The target was CRISPR-associated endoribonuclease Cas2 from Aeropyrum.

Target sequence: MALRVVVVYDISDDGVRLRVARTLESWGLYRIQRSAFVGRMQRARMRDLARLLEGMIDPGTDTVHIIPLPSHEWERTLVLGTPWGERRVASAALLQG

Starting antibody Fv, with each chain numbered sequentially: VH: QVQLQESGPGLVKPSETLSLTCTVSGGSMLGDRWSWVRQPPGKGLEWIGYIVVDGMTKYNPSLKSRLTISVDMSKSQFSLTLSSATAADTAVYYCARLKTRYSIYIFDYWGQGTLVTVSS VL: DIVMTQSPLSLPVTPGEPASISCRSSQSLLHKNGKTYLAWYLQKPGQSPQLLIYLASNRASGVPDRFSGSGSGTDFTLKISRVEAEDVGVYYCMQTLQTPYTFGQGTRLEIK

Structure prediction before any mutation:
Amino acid sequence: MALRVVVVYDISDDGVRLRVARTLESWGLYRIQRSAFVGRMQRARMRDLARLLEGMIDPGTDTVHIIPLPSHEWERTLVLGTPWGERRVASAALLQG
Amino acid sequence: QVQLQESGPGLVKPSETLSLTCTVSGGSMLGDRWSWVRQPPGKGLEWIGYIVVDGMTKYNPSLKSRLTISVDMSKSQFSLTLSSATAADTAVYYCARLKTRYSIYIFDYWGQGTLVTVSS
Amino acid sequence: DIVMTQSPLSLPVTPGEPASISCRSSQSLLHKNGKTYLAWYLQKPGQSPQLLIYLASNRASGVPDRFSGSGSGTDFTLKISRVEAEDVGVYYCMQTLQTPYTFGQGTRLEIK
């Protein structure tokens, strides 16, 4: 069963931070906030993502949380304010996950 | 179980590009830092750089302007190019895996090394 | 760049005697995660380097207990309690706290 996986991070190096964001996008996740991404993936792929990110980051200055959720719990997410992605396309529609 | 093997020309003319490939077998390339280290004859070890399979690289600043490391997951290979070679680049070149799991950061697997001589 | 300085650079030892190799880093190798990123490698004649000690004091798998690592901050020591003929080669300390990763100059251990 596929999960919704939320990835949030605090990464000090600008180059690493950009690369992590591009990696998350290439794995089918989309940005929901400056340092937060979400997408569907199987648990095995989530573990592969974690292994990849561990090689990219510095554990003393960086933190990454990879949060698996059942999709129905993700769908209950409350979004306050204007969703990050929808502001960029000049849309008032809220981003739901 | 994981094995690394360097390949490439053993002789390079000055000003030409030094190129080497490391073939990885017996394991996945996912996760770790796939690295190059060199050793001039009779001298110590010098770290060159690494690549993570998503394309992220780190290079020794002493070589950065001439250095490219790349990876081809479909062939289980990663490669080194060093442009504008000089006699100072003559060395045994090793590929090695820097293990990152549990934040250990050690070289646990090394290739046998290949001597590259830069000479006219 | 973190400079790694080893001493001595040449170490003749009689079999059965102890040996001690010093490594000093130009700055602390203690990481914010509590780990000290100092490793020791042995390069036997004609071979690739092999890991002996990681995180300053942990023996790698298969490494005899006559090898021990100690030290903290900037000063580190590799000890061999009783040198055997198979221990000949060049010993390198190496830091992986930050790039560029750097090695000491090497200590050549020889039997005399």

All structures and binding outcomes described here were computed predictions, not laboratory measurements.

## Variant 1

Heavy Gly31Ala and Gly55Asp replaced two glycines, the first grazing target Arg51, Leu52 and Gly55, the second target Arg19. The variant ranked far lower than the starting design and could not be placed reliably on Cas2. Either site may have lacked room for its new side chain or needed glycine's flexibility.

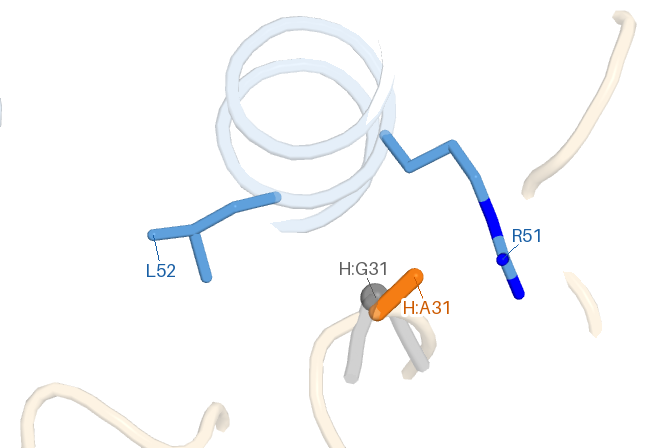
Heavy Gly31Ala beside target Arg51 and Leu52, with the old residue gray, the new one orange and the target's residues blue. Only one of the repeated predictions is pictured each time, with dashes for its possible hydrogen bonds; the text goes by what most predictions agree on, which may be fewer bonds.

## Variant 2

Heavy Leu30Val shortened a leucine that rested on target Asp48 and Leu52 and made a backbone hydrogen bond to Arg51. Heavy Tyr102Val replaced a tyrosine whose backbone bonded to target Glu54. This pair ranked far below the start, with no dependable pose. Valine's shorter reach or its branching near the backbone may have disturbed either loop.

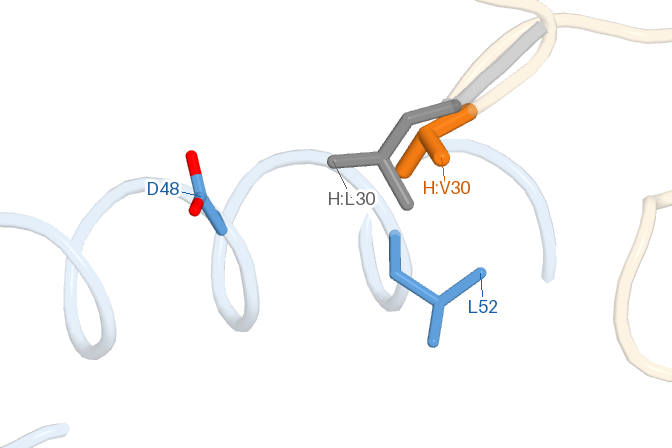
Heavy Leu30Val with target Asp48 and Leu52.

## Variant 3

Heavy Tyr102His, at the backbone contact with target Glu54, came with heavy Tyr105Asn. Tyr105 had lain against target Pro59 and hydrogen-bonded to the Ile57 backbone. The result ranked far lower than the start, and its placement was uncertain. Aromatic rings stack well on proline, so losing the Tyr105 ring was a plausible cause.

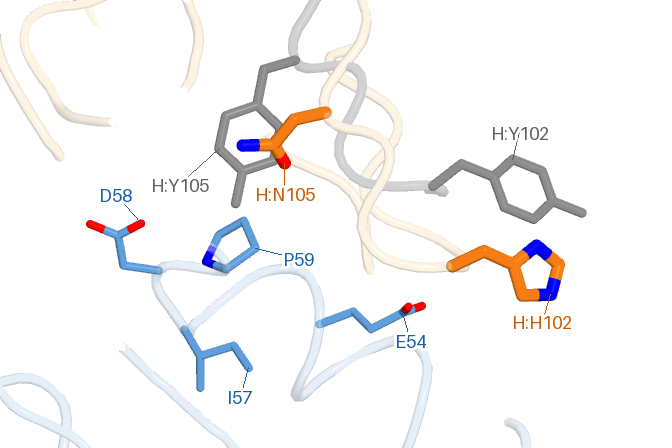
Heavy Tyr105Asn and Tyr102His with target Glu54, Ile57, Asp58 and Pro59.

## Variant 4

Light Asn33Asp altered a residue brushing target Pro59 and Gly60, and light Leu97Val one with no lasting target contact. The variant ranked higher and became the current lead. Both new residues had the same contacts as their predecessors, leaving the gain unexplained.

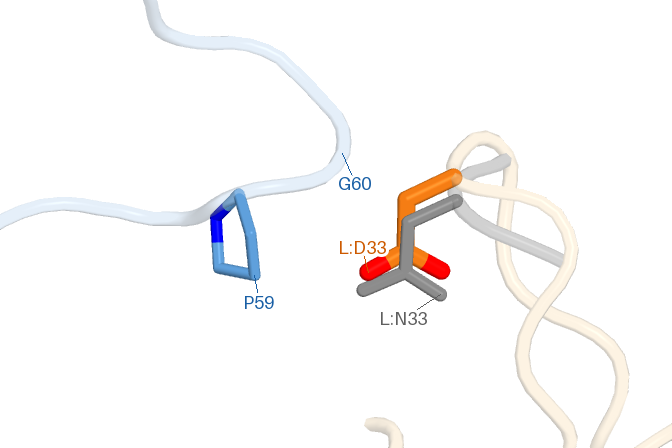
Light Asn33Asp with target Pro59 and Gly60.

## Variant 5

Heavy Gly55Arg and light His31Arg introduced two arginines. The glycine had skimmed target Arg19, while the histidine had hydrogen-bonded to target Asp58 and the Gly60 backbone. This design ranked higher than the current lead, and both mutations were kept.

Light Arg31 formed a salt bridge with target Asp58. Elsewhere, heavy Lys58 paired with target Asp13 and heavy Thr100 bonded to target Arg51. These gains probably outweighed placing heavy Arg55 near the equally positive target Arg19, which lost its bond to the heavy Asp54 backbone.

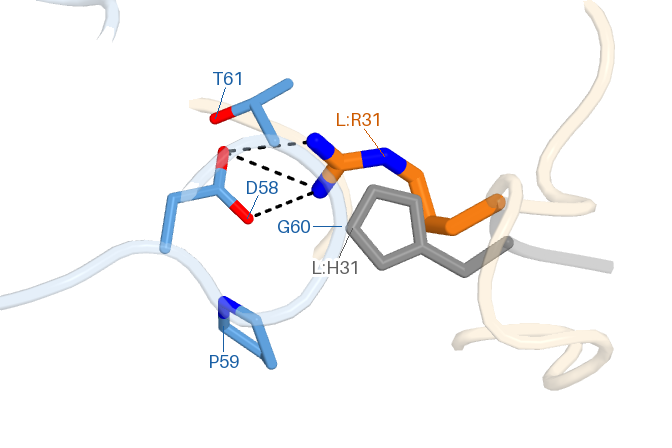
Light His31Arg with target Asp58, Pro59, Gly60 and Thr61.

## Variant 6

Heavy Lys58Arg changed the partner of target Asp13, and heavy Tyr102Ala removed the ring from the residue bonded to target Glu54. The ranking was essentially unchanged, so the current lead stayed. Both contacts survived, presumably because arginine kept the positive charge and a backbone hydrogen bond needed no ring.

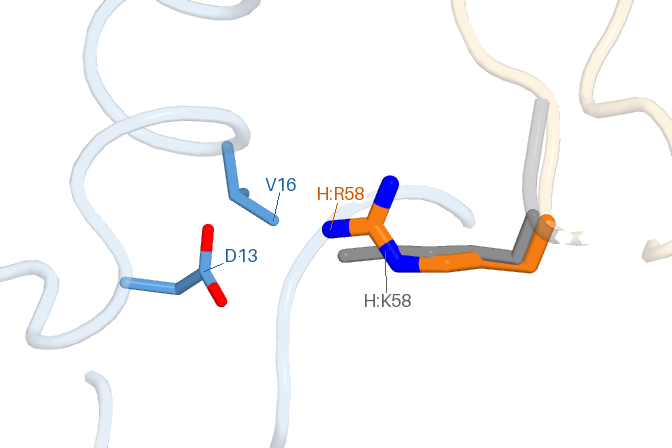
Heavy Lys58Arg with target Asp13 and Val16.

## Variant 7

Heavy Asp54Leu replaced an aspartate that hydrogen-bonded to target Thr23 and leaned on Leu52. Light Tyr37Asn replaced a tyrosine just reaching target Pro59. Together they ranked far lower and gave no reliable pose. Leucine's side chain cannot hydrogen-bond, which may have mattered, though the tyrosine could also have supported neighboring loops.

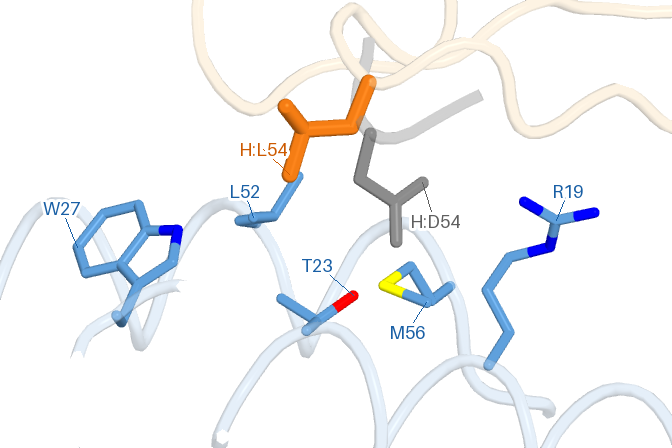
Heavy Asp54Leu with target Arg19, Thr23, Trp27, Leu52 and Met56.

## Variant 8

Heavy Val53Ile enlarged a residue in faint contact with target Leu52. Heavy Met56Leu reshaped one lying on target Val16, Arg19 and Met56. The pair ranked higher and was carried forward.

Ile53 now packed against target Leu52, and Leu56 kept the methionine's partners. Heavy Arg55 settled onto target Thr23 and Leu52 and hydrogen-bonded to Ser26, while heavy Asp54 left Leu52. The two conservative changes seemed to fit this loop more snugly against the target's helices.

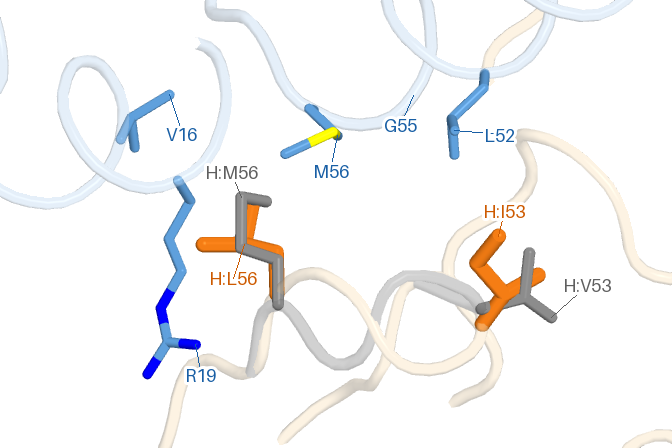
Heavy Met56Leu and Val53Ile with target Val16, Arg19, Leu52, Gly55 and Met56.

## Variant 9

Heavy Arg55Leu replaced the arginine spanning target Thr23, Ser26, Leu52 and Met56, while heavy Ser103Tyr enlarged a serine against target Pro59. The variant ranked far below the current lead. Leu55 only grazed target Arg19, and light Arg31 slipped off target Gly60. Tyr103 kept Pro59 and added target Glu54, apparently too little to offset the arginine's lost contacts, unless its bulk was itself harmful.

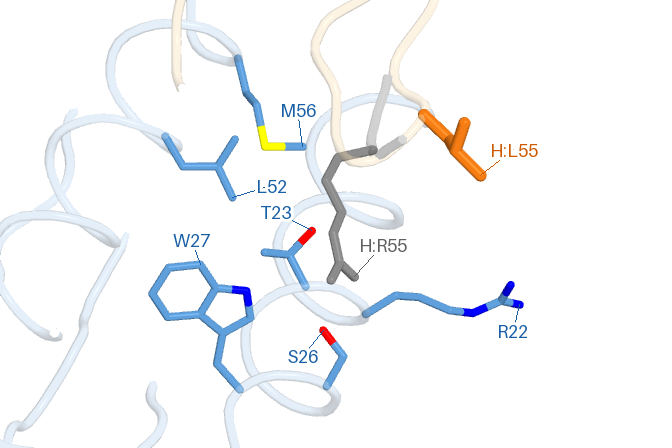
Heavy Arg55Leu with target Arg22, Thr23, Ser26, Trp27, Leu52 and Met56.

## Variant 10

Heavy Arg55Phe put a ring in place of that same arginine, and light Lys32Asn changed a lysine at the edge of target Gly60. This combination ranked far lower, with no trustworthy pose. Phenylalanine offered a packing surface but no hydrogen bond for target Ser26, which may have contributed.

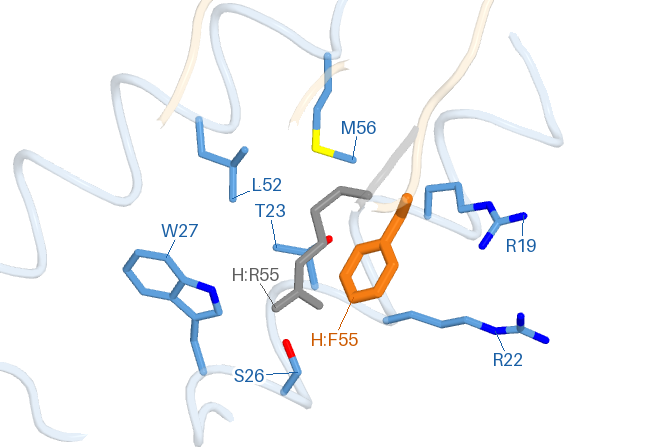
Heavy Arg55Phe with target residues including Thr23, Ser26, Leu52 and Met56.

## Variant 11

Heavy Leu56Met and light Arg31His restored two starting residues. The leucine had covered target Val16, Arg19 and Met56, and the arginine had paired with target Asp58 and touched Gly60. The reversion ranked lower.

Methionine lost target Val16, histidine held Asp58 by a hydrogen bond instead of a salt bridge, and heavy Lys58 parted from target Asp13. Extra light-chain packing around target Pro59 and Gly60 apparently did not compensate.

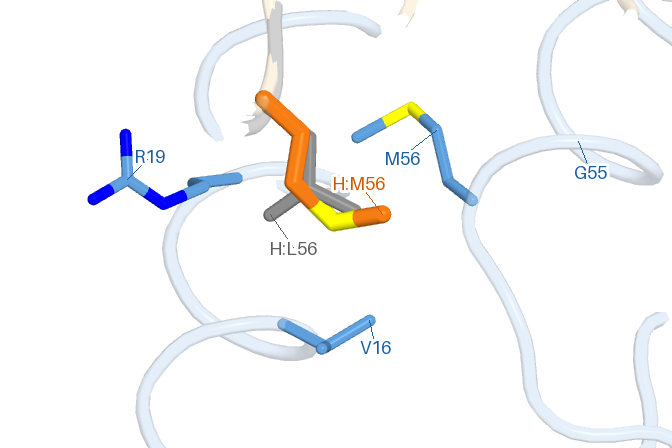
Heavy Leu56Met with target Val16, Arg19, Gly55 and Met56.

## Variant 12

Heavy Arg55Gly removed the side chain lying across target Thr23, Ser26, Leu52 and Met56. Heavy Tyr105Ser trimmed the one meeting target Ile57 and Pro59. The design ranked far lower. The glycine merely brushed target Arg19, the serine made no persistent contact, and heavy Thr100 lost target Arg51 and Gly55. Two separate parts of the interface had probably loosened at once.

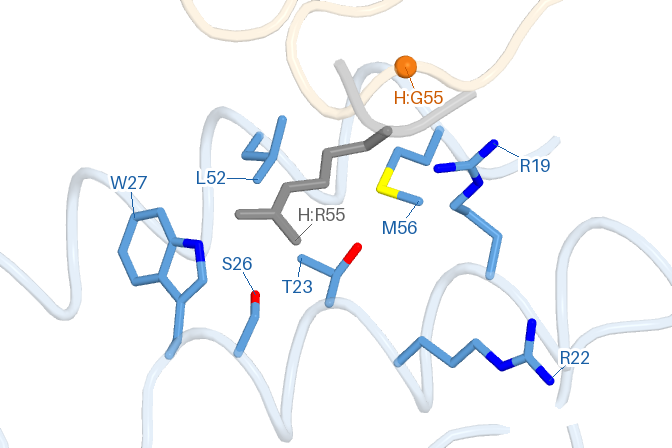
Heavy Arg55Gly with target residues including Arg19, Thr23, Ser26 and Leu52.

## Variant 13

Heavy Gly31Asp changed a glycine whose backbone bonded to target Arg51, and light Arg31Ser shortened the arginine at target Asp58 and Gly60. These ranked far lower, and no convincing pose emerged. Serine could not supply the salt bridge, and aspartate may have crowded the glycine's site despite the positive charge nearby.

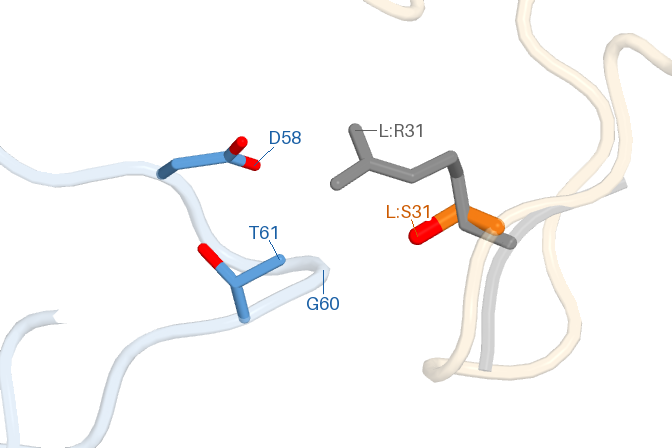
Light Arg31Ser, laid onto the earlier design's pose, with target Asp58, Gly60 and Thr61.

## Variant 14

Heavy Arg33Gln replaced an arginine hydrogen-bonded to the backbone of target Gly55 and Ile57, while heavy Ile53Met changed a contact with target Leu52. The variant ranked far lower. Met53 still reached Leu52, but Gln33 held only Gly55, and heavy Gly31 and Thr100 lost their bonds to target Arg51. Arginine's ability to span two backbone groups may have helped seat the antibody.

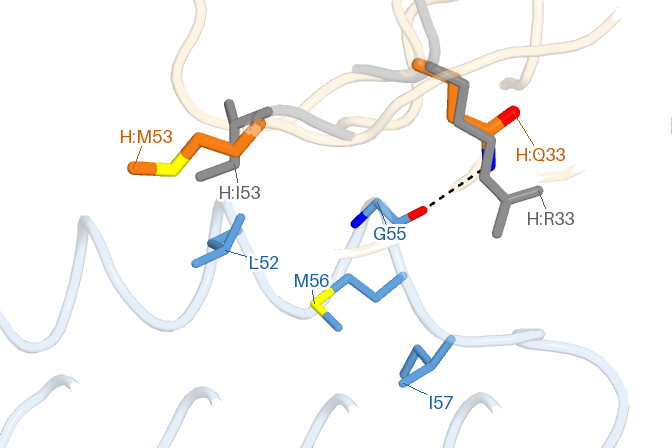
Heavy Arg33Gln and Ile53Met with target Leu52, Gly55, Met56 and Ile57.

## Variant 15

Heavy Tyr102Trp and Ser103Ile added bulk at the contacts with target Glu54 and Pro59, respectively. They ranked lower than the current lead. The backbone bond to Glu54 and the packing against Pro59 both persisted, so the contacts did not explain the decline.

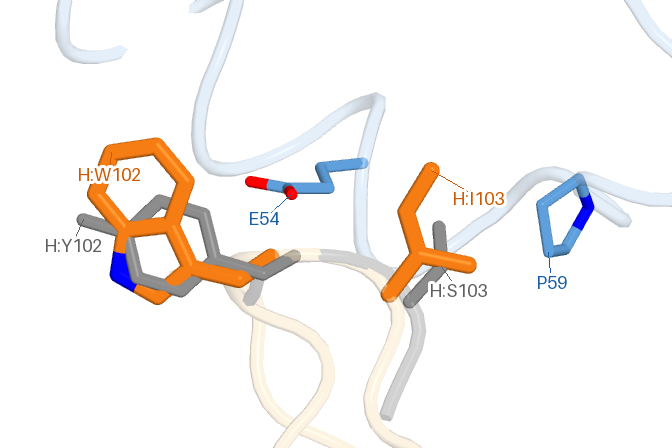
Heavy Ser103Ile and Tyr102Trp with target Glu54 and Pro59.

## Variant 16

Heavy Leu56Phe enlarged the leucine on target Val16, Arg19 and Met56, and light Tyr37Met replaced the tyrosine skimming target Pro59. The pair ranked far lower. Phe56 kept the same partners and Met37 had no stable one, but heavy Leu30 and Gly31 lost target Arg51, and heavy Arg55 lost target Thr23. Either the larger ring or the missing tyrosine may have shifted the antibody.

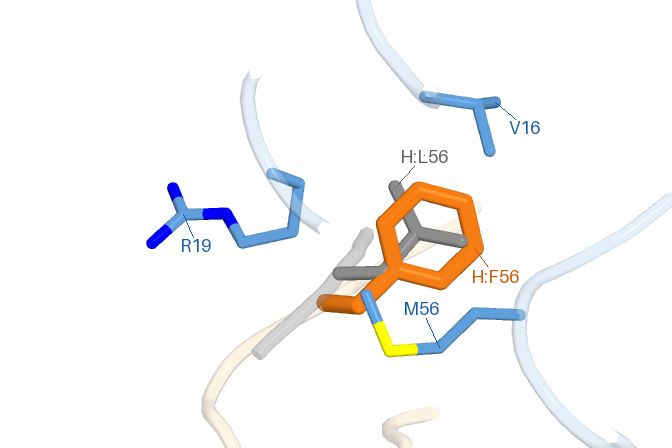
Heavy Leu56Phe with target Val16, Arg19 and Met56.

## Variant 17

Heavy Asp32Gln and light Arg31Gln replaced residues salt-bridged to target Arg51 and Asp58, respectively. This variant ranked far lower. Heavy Gln32 made no lasting contact, light Gln31 kept only target Gly60, and heavy Gly31 and Thr100 lost their bonds to target Arg51. Neutral glutamine seemed a poor substitute for charge, although the two effects could not be separated.

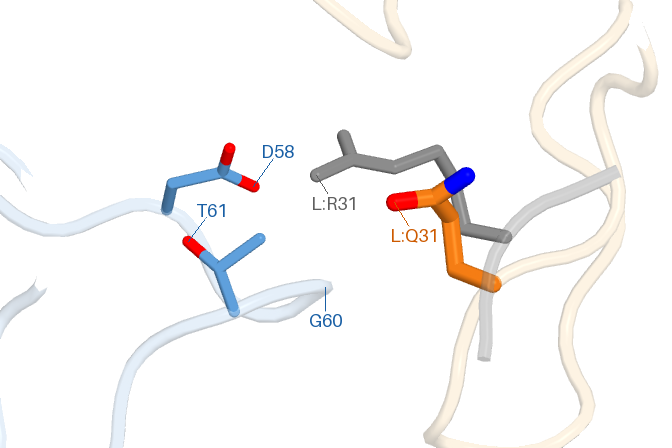
Light Arg31Gln with target Asp58, Gly60 and Thr61.

## The final design and what Cas2 favored

Variant 8 was the best overall and ranked far higher than the start, with a confidently predicted interface. It carried heavy Val53Ile, Gly55Arg and Met56Leu, and light His31Arg, Asn33Asp and Leu97Val.

Final sequence: VH: QVQLQESGPGLVKPSETLSLTCTVSGGSMLGDRWSWVRQPPGKGLEWIGYIVIDRLTKYNPSLKSRLTISVDMSKSQFSLTLSSATAADTAVYYCARLKTRYSIYIFDYWGQGTLVTVSS VL: DIVMTQSPLSLPVTPGEPASISCRSSQSLLRKDGKTYLAWYLQKPGQSPQLLIYLASNRASGVPDRFSGSGSGTDFTLKISRVEAEDVGVYYCMQTVQTPYTFGQGTRLEIK

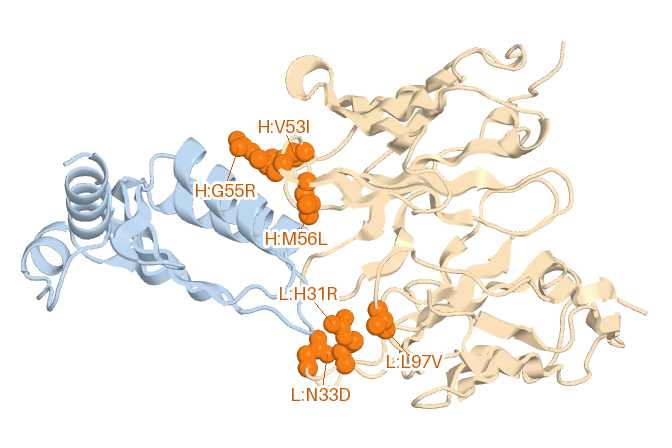
The final complex, with Cas2 pale blue, the antibody pale orange and side chains that differ from the start as orange spheres.

Because mutations always came in pairs, preferences at single positions remained inferences. Against the target's helices, the predictions favored branched aliphatic side chains: heavy Ile53 and Leu30 on target Leu52, and heavy Leu56 on target Val16, Arg19 and Met56. Heavy position 55 suited arginine, whose long stem packed on the target while the residue also bonded to Ser26.

The predictions also favored complementary charges, with light Arg31 facing target Asp58, heavy Asp32 facing target Arg51, and lysine or arginine at heavy 58 facing target Asp13. Heavy Arg33 and Tyr105 supplied hydrogen bonds to the target backbone, and the tyrosine also covered target Pro59. Heavy 102 acted through its backbone and tolerated alanine.

Changes to avoid, by these predictions, included neutralizing the salt bridges, shortening heavy Leu30, Arg33, Arg55 or Tyr105, and adding bulk at heavy Gly31, Leu56 or Ser103. Replacing heavy Asp54 or light Tyr37 was also associated with much weaker predicted binding.